The target is an RNA-processing protein from Euryarchaeota.

Target sequence: MENEEFVRVPKERIGILIGKKGETRDQVESELRVQLDIDSEASTVGIYERSDTDDPLAVWKGRDMVRAIARGFSPEKAMRLKEDGTIVEIIDISDIVGHSKNSIRRIRGRLIGKEGKTRRVIETLTGAHMSVYGKTVSLLGTFEEVYDAKKAVDMLLEGKPHSGVYRYLEKVHKERKERAIIDSVSFTTDNTV

Starting minibinder sequence: ESLVERLFEYYERKRKRYPSTLQNFYIGVRFVQMAVSSGEAKNPSSKSAFEYLMEFLKSYSEDDLSERERKVYEYLLKELEKALEAQ

The predicted pose of the binder on its target:
Amino acid sequence: MENEEFVRVPKERIGILIGKKGETRDQVESELRVQLDIDSEASTVGIYERSDTDDPLAVWKGRDMVRAIARGFSPEKAMRLKEDGTIVEIIDISDIVGHSKNSIRRIRGRLIGKEGKTRRVIETLTGAHMSVYGKTVSLLGTFEEVYDAKKAVDMLLEGKPHSGVYRYLEKVHKERKERAIIDSVSFTTDNTV
Amino acid sequence: ESLVERLFEYYERKRKRYPSTLQNFYIGVRFVQMAVSSGEAKNPSSKSAFEYLMEFLKSYSEDDLSERERKVYEYLLKELEKALEAQ
């Protein structure tokens, strides 16, 4: 077995990955037909094919699910990653703003916003799920959802004012709604049977 | 820029960052899946991107691939052929 899919999982997230009586681990293993090798002491998870694996992407999807849980997503949200149209993007905050604890704390605060407003606006207007965990901000959803949300996150990491970020988000939300209406009309009117 | 053009750029950038052939094939599969699931598979830009990815795959000899790489390679070829035939 080629060893491509080891994931580091914070010790405090290992229990979430296992779940009550192992329920979450069992669900991941059964739905993807993979084996999870959870090493609590090393804080790592290995993901391996089983003899009954039938999806050539199973190990890759398992990696993404484990990564999502490790970066703060609930198991329920992470399970969406079995769907071909769902992705997760994990952004290391320290790679962008440096390793100062004060800088990271400040940027985390900007990403979340007062009483979670900023995160809630990003999630509402893009449809993506957003998790700020430790030194990472992570986005889960369809590519378009994640792409639009990532642009907003990048603006915040660059220090842009929240008003500008919200204005951008309102713009892309409106554009997506307009495209959905046009596509619906085009499908209906361009249907040659 | 269309959604598929943005998606292709994103996945091409990720593919070029990884030296692993297997990871590049996974990334290719994800691109095709996203393009199809977004409803953009029949877009002319998607056709061009699928043809480009097909040409990229032709640069590989199946005999040089590991068993796992070959399985993903064959799956990717199949998905690309389906997507191009739907044009």
């Amino acid at each position: 077995m080629e060893n491509e899919e080891f994931v580091r999982v914070p010790k405090e997230r290992i229990g979430i990955l296992i779940g009550k009586k192992g329920e979450t681990r069992d669900q991941v293993e059964s739905e993807l037909r993979v084996q999870l090798d959870i090493d609590s002491e090393a804080s790592t998870v290995g993901i391996y094919e089983r003899s009954d694996t039938d999806d050539p992407l199973a190990v890759w999807k398992g990696r993404d699910m484990v990564r999502a849980i490790a970066r703060g997503f609930s198991p329920e949200k992470a399970m969406r990653l079995k769907e071909d149209g769902t992705i997760v993007e994990i952004i290391d905050i320290s790679d962008i703003v440096g390793h100062s604890k004060n800088s990271i704390r400040r940027i985390r605060g900007r990403l979340i916003g007062k009483e979670g407003k900023t995160r809630r606006v990003i999630e509402t207007l893009t449809g993506a799920h957003m998790s700020v965990y430790g030194k990472t901000v992570s986005l889960l959803g369809t590519f378009e959802e994640v792409y639009d949300a990532k642009k907003a996150v990048d603006m915040l990491l660059e220090g842009k004012p929240h008003s500008g970020v919200y204005r951008y988000l309102e713009k892309v939300h409106k554009e997506r709604k307009e495209r959905a209406i046009i596509d619906s009309v085009s499908f209906t009117t361009d249907n040659t049977v | 820029e269309s959604l598929v053009e943005r998606l292709f750029e994103y996945y091409e950038r990720k593919r070029k960052r990884y030296p692993s052939t297997l990871q590049n094939f996974y990334i290719g599969v994800r691109f095709v899946q996203m393009a199809v699931s977004s409803g953009e598979a029949k877009n002319p830009s998607s056709k061009s991107a699928f043809e480009y990815l097909m040409e990229f795959l032709k640069s590989y000899s199946e005999d040089d691939l590991s068993e796992r790489e070959r399985k993903v390679y064959e799956y990717l070829l199949k998905e690309l052929e389906k997507a191009l035939e739907a044009q």

All structures and outcomes here come from computational prediction, and none has been tested experimentally.

## Mutant 1: L22A

With L22A in the binder's second helix, computed binding goes down sharply. Leu22 rests against the target's Glu4, and with alanine there the binder cannot be placed with confidence. The longer side chain may help seat this helix, though there is no reliable structure to show how. The starting design remains the incumbent.

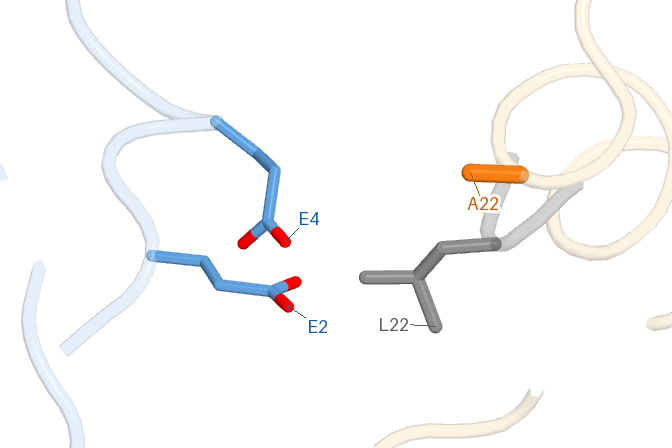
L22A, overlaid on the earlier design's pose near target Glu2 and Glu4, with the old side chain gray, the new one orange and target residues blue. The close-ups each come from a single predicted structure, whose polar contacts are dashed; the text follows the consensus of the predictions, so the two can differ.

## Mutant 2: Q33R

The predicted effect of Q33R, further along helix 2, is positive. Gln33 simply lies against the target's Asp84. Arginine keeps that contact, forms salt bridges with both Asp55 and Asp84, and leans on Leu57. Pairing with two carboxylates seems to outweigh the like charge of the target's nearby Lys61.

Elsewhere, binder Arg30 trades a hydrogen bond to the Asp84 backbone for a salt bridge with Asp64, and binder Met34 leaves Gly85. This mutant becomes the incumbent.

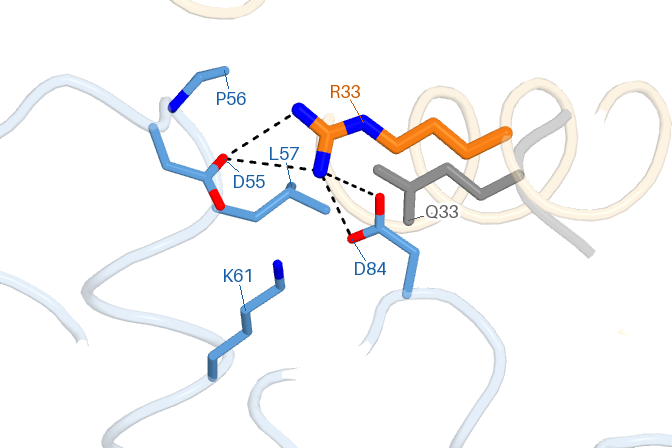
Q33R with target Asp55, Pro56, Leu57, Lys61 and Asp84.

## Mutant 3: R30S and R33Q

Combining R30S and R33Q in helix 2 has a strongly negative predicted effect. In the incumbent, Arg30 pairs with the target's Asp64 and hydrogen-bonds to the Thr86 backbone, while Arg33 bridges Asp55 and Asp84. The mutant has no dependable bound arrangement.

Since Gln33 is the original residue, this is really the starting design plus R30S. That design does form a modelled interface, which suggests serine is too small for position 30. Neither change is kept.

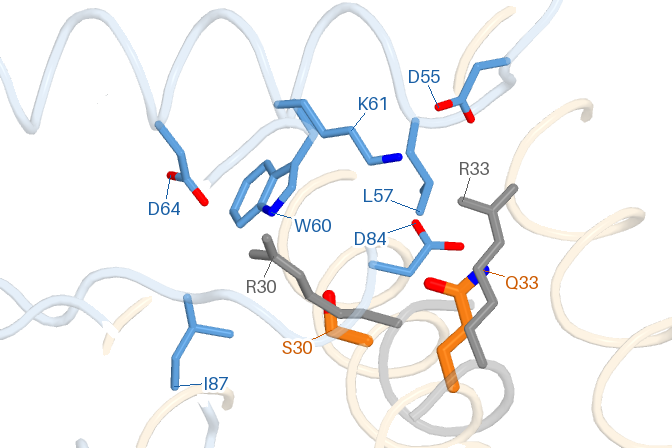
R30S and R33Q with target Asp55, Leu57, Trp60, Lys61, Asp64, Asp84 and Ile87.

## Mutant 4: Y10W

Computed binding goes up with Y10W in helix 1. Tyr10 touches the target's Ile87 and Phe143 and hydrogen-bonds to Glu89. Trp10 retains only the Phe143 contact in this model, but binder Arg13 gains a salt bridge to Glu89, while binder Met34 comes off Phe143. The broader indole ring may cover that phenylalanine better. Trp10 joins Arg33 in the new incumbent.

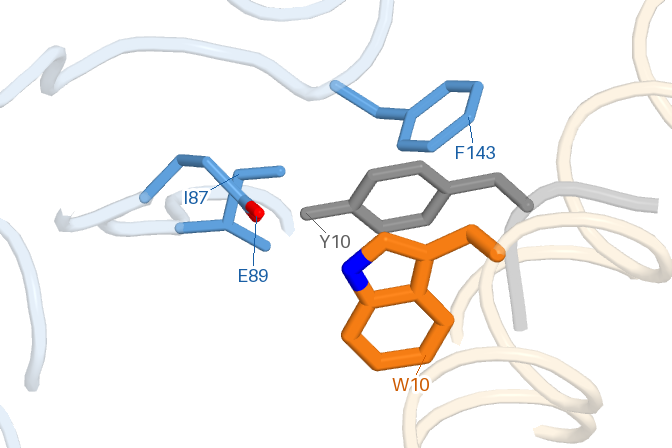
Y10W with target Ile87, Glu89 and Phe143.

## Mutant 5: E40R

E40R reverses a charge in the loop after helix 2, and the predicted effect is negative. Neither glutamate nor arginine makes a lasting contact with the target here. Binder Arg30 even gains contacts with Leu57 and the Asp84 backbone, so the contacts don't explain the decline. Glu40 stays.

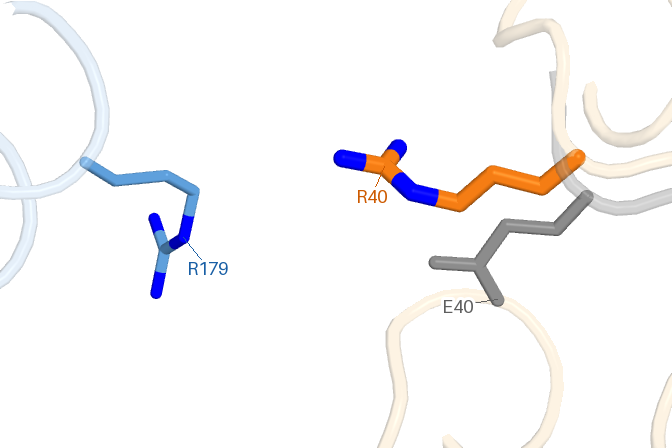
E40R with target Arg179.

## Mutant 6: R13N and R30Y

Pairing R13N in helix 1 with R30Y in helix 2 sends computed binding down. Arg13 forms a salt bridge with the target's Glu89 and lies along Lys150, whereas the shorter, neutral asparagine holds neither. Tyr30 preserves the hydrogen bond to the Thr86 backbone and adds packing against Leu57 and Ile87. Binder Leu3 also loses touch with Glu144.

The missing salt bridge is a plausible cause, but the two changes can't be separated, and both are dropped.

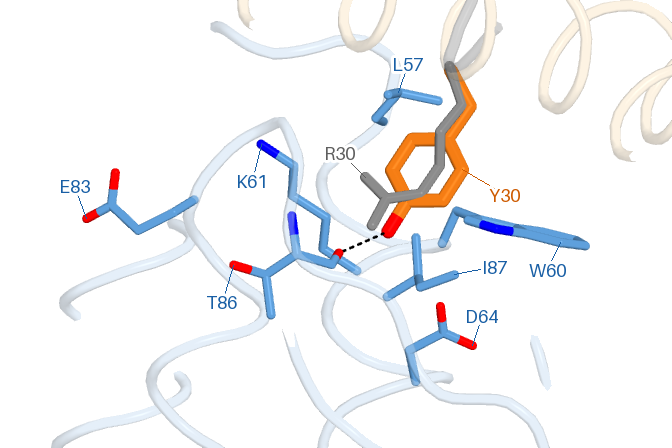
R30Y with target Leu57, Trp60, Lys61, Asp64, Glu83, Thr86 and Ile87.

## Mutant 7: V29W

For V29W in helix 2, the predicted effect is negative and large. Val29 sits against the target's Leu57, and tryptophan extends that contact to Pro56. One helical turn away, however, binder Arg33 loses both its Asp55 salt bridge and its packing on Leu57. The bulky ring probably crowds the arginine out, and a new salt bridge from binder Arg6 to Asp148 does not compensate. The incumbent keeps valine.

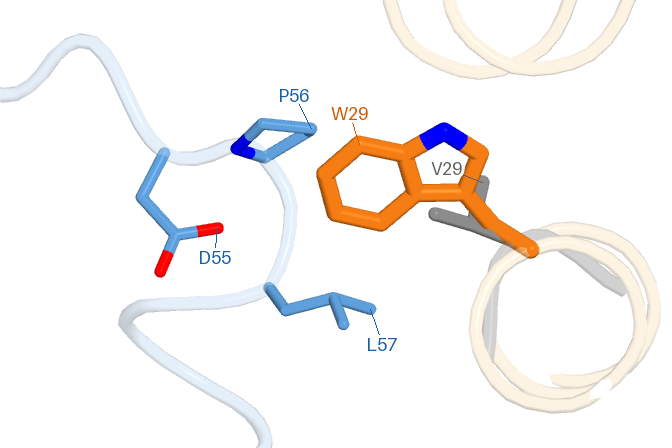
V29W with target Asp55, Pro56 and Leu57.

## Mutant 8: L3M and W10V

Computed binding goes down steeply when helix 1 carries L3M and W10V. Leu3 touches the target's Phe143 and Glu144, while Met3 touches only Phe143. Val10 still meets Phe143 and adds Tyr147. Other binder residues also gain partners: Arg6 with Asp148, Arg30 with Ile87, and Met34 with Phe143.

These extra contacts may be a poor substitute for the broad face of tryptophan, although Met3 could share the blame. The incumbent stands.

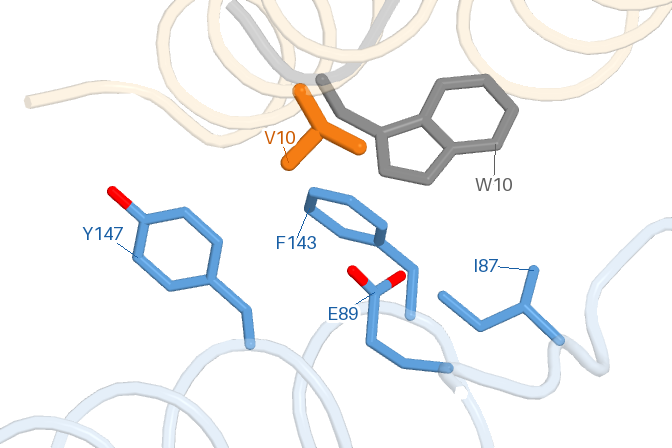
W10V with target Ile87, Glu89, Phe143 and Tyr147.

## Mutant 9: R30L

R30L in helix 2 leaves computed binding about level. The arginine's hydrogen bond to the target's Thr86 backbone gives way to leucine packing against Leu57 and Asp84. Position 30 apparently doesn't require a charge, and enough side chain to reach the surface may be what leucine offers and serine lacks. With nothing gained, Arg30 stays.

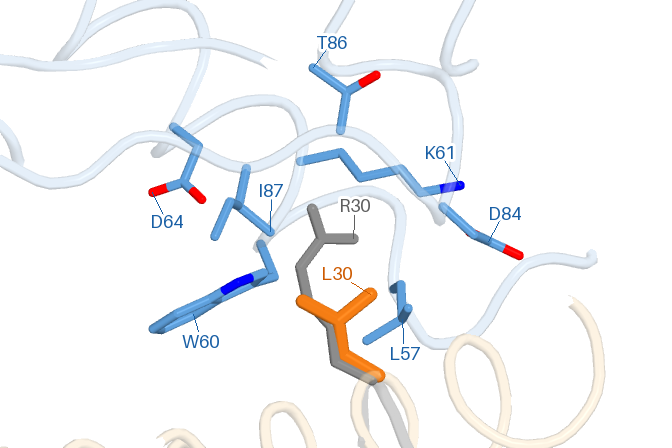
R30L with target Leu57, Trp60, Lys61, Asp64, Asp84, Thr86 and Ile87.

## Mutant 10: E9W

Placing E9W in helix 1 has a negative predicted effect. Glu9 only grazes the target's Tyr147, and tryptophan finds no stable partner at all. Meanwhile, binder Arg13 loses its Glu89 salt bridge, and binder Arg68 switches from Glu49 to Glu5. The ring seems to disturb existing pairings without adding packing of its own, and it is not retained.

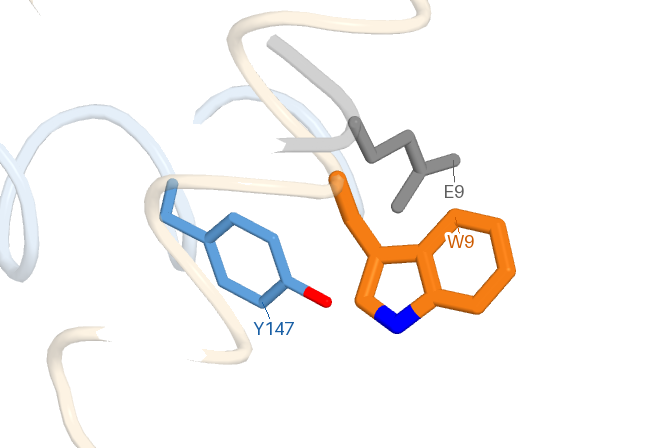
E9W with target Tyr147.

## Mutant 11: K14H and R33L

With K14H in helix 1 and R33L in helix 2, computed binding goes down a long way. In the incumbent, Lys14 pairs with the target's Glu89, and Arg33 with Asp55 and Asp84. The mutant yields no trustworthy complex. Histidine is mostly neutral and leucine is nonpolar, so both acidic sites likely lose a partner, though the share of each is unknown. Both changes are discarded.

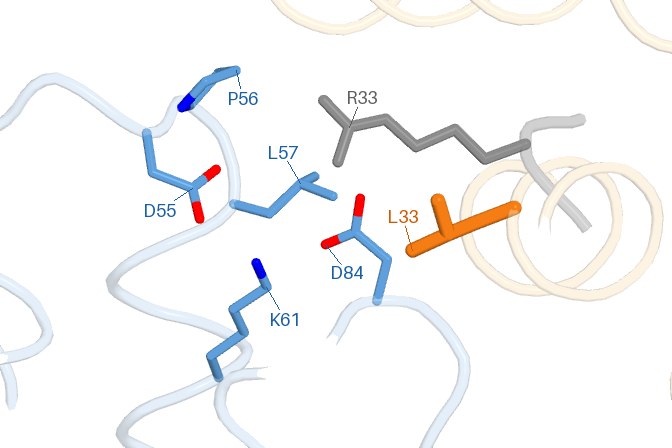
R33L with target Asp55, Pro56, Leu57, Lys61 and Asp84.

## Mutant 12: L7M and K42Y

Together, L7M in helix 1 and K42Y in a loop have a roughly neutral predicted effect. Methionine rests on the target's Phe143 as leucine does, and neither residue at position 42 engages the target consistently.

Binder Tyr26 and Ser37 gain hydrogen bonds to Asn3 and the Gly85 backbone, respectively. Binder Met34 shifts from Ile87 to Phe143, and Arg6 loses its salt bridge to Glu144. These exchanges appear to cancel, leaving the incumbent in place.

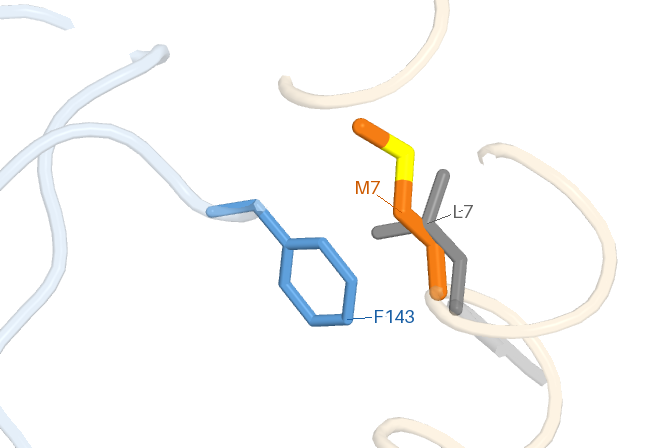
L7M with target Phe143.

## Mutant 13: W10F

W10F in helix 1 brings computed binding down. Phenylalanine keeps the contact with the target's Phe143 and adds Ile87, but the salt bridges from binder Arg13 to Glu89 and binder Arg68 to Glu49 disappear. With tyrosine also behind tryptophan, an aromatic ring alone seems insufficient, and the indole's size or shape probably matters. Trp10 is retained.

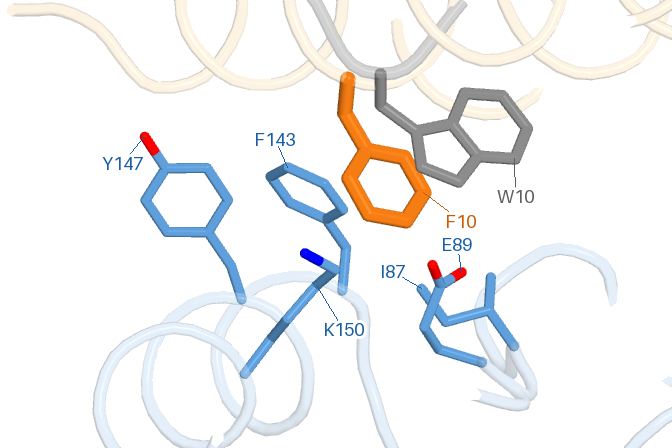
W10F with target Ile87, Glu89, Phe143, Tyr147 and Lys150.

## Mutant 14: L7M and R68K

When L7M in helix 1 comes with R68K in helix 4, the predicted effect is positive. Met7 again takes over leucine's contact with the target's Phe143. Lys68 preserves the arginine's Glu49 salt bridge and Asn3 contact, and also lies against Glu2.

Binder Tyr26 leaves Leu57 to pack and hydrogen-bond with Asn3, and binder Arg30 gains a hydrogen bond to the Asp84 backbone. The binder's Arg6 and Met34 lose Glu144 and Ile87, respectively. A closer fit to the target's N-terminus may explain the gain. The neutral result of mutant 12 hints at Lys68, but neither change is tested alone. Both enter the incumbent.

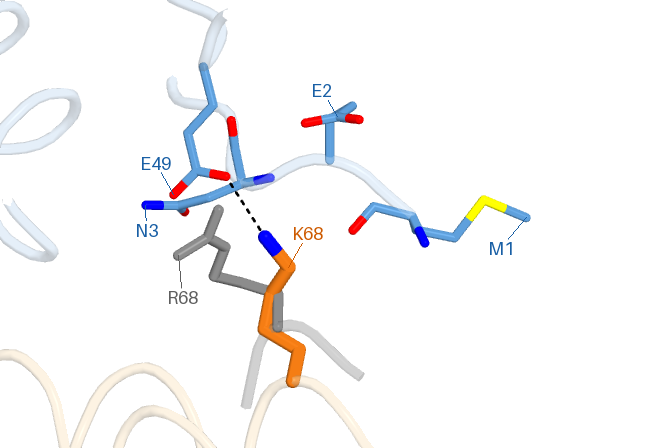
R68K with target Met1, Glu2, Asn3 and Glu49.

## Mutant 15: E69D

Computed binding goes down with E69D in helix 4. Neither acid has a steady partner on the target. Binder Gln23 loses its hydrogen bond to Glu5, while binder Tyr26 regains Leu57. Aspartate is less favorable in helices than glutamate, so an indirect effect is possible, but the contacts don't establish one. Glu69 remains.

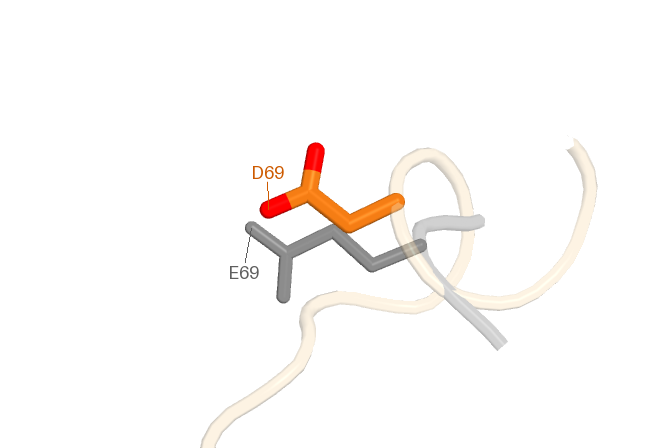
E69D, with no target residue near enough to draw.

## Mutant 16: I27A and E40R

The predicted effect of I27A in helix 2 plus E40R in the following loop is negative. Ile27 packs against the target's Trp60, which alanine hardly reaches. Arg40 just brushes Arg179, where Glu40 has no lasting contact. The binder also loses Gln23's hydrogen bond to Glu5 and Tyr26's packing on Asn3.

Thinner coverage of Trp60 could hurt, but E40R is already unfavorable alone, so the cost of I27A is uncertain. The incumbent is unchanged.

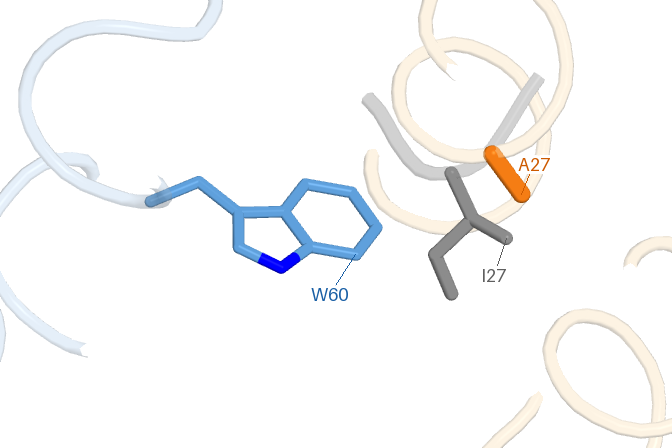
I27A with target Trp60.

## What this target wants

The best design is mutant 14, carrying L7M, Y10W, Q33R and R68K. Its computed binding is far above the starting design's, and its interface is predicted with confidence.

Final sequence: ESLVERMFEWYERKRKRYPSTLQNFYIGVRFVRMAVSSGEAKNPSSKSAFEYLMEFLKSYSEDDLSEKERKVYEYLLKELEKALEAQ

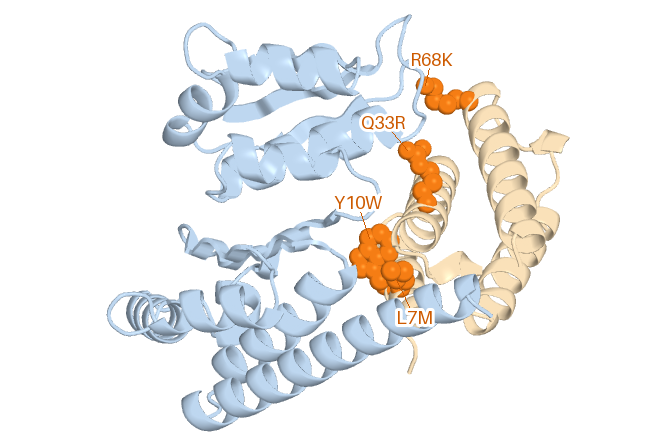
The final complex, with the target pale blue, the binder pale orange and side chains that differ from the start as orange spheres.

The predictions favor nonpolar coverage of two patches. The target's Phe143 is surrounded by binder Leu3, Arg6, Met7, Trp10 and Met34. Tryptophan is the best residue tried at position 10, and in the final model it also hydrogen-bonds to Glu89. The target's Pro56, Leu57 and Trp60 are covered by binder Tyr18, Gln23, Tyr26, Ile27, Val29 and Tyr75. Position 29 favors a compact side chain, while position 30 accepts arginine or leucine.

The models also favor positive charges facing the target's acids: Arg33 at Asp55 and Asp84, Lys14 at Glu89, and Lys68 at Glu49. Of these, only Arg33 is supported by a single change. Hydrogen bonds from binder Gln23 to Glu5, Tyr26 to Asn3, and Arg30 and Ser37 to the backbone of target residues 84 to 86 round out the interface.

The predictions argue against tryptophan at binder positions 9 and 29, alanine at 22, serine at 30, and anything smaller than tryptophan among the residues tried at 10. They also favor keeping Glu40 and Glu69, even though neither makes steady contact with the target.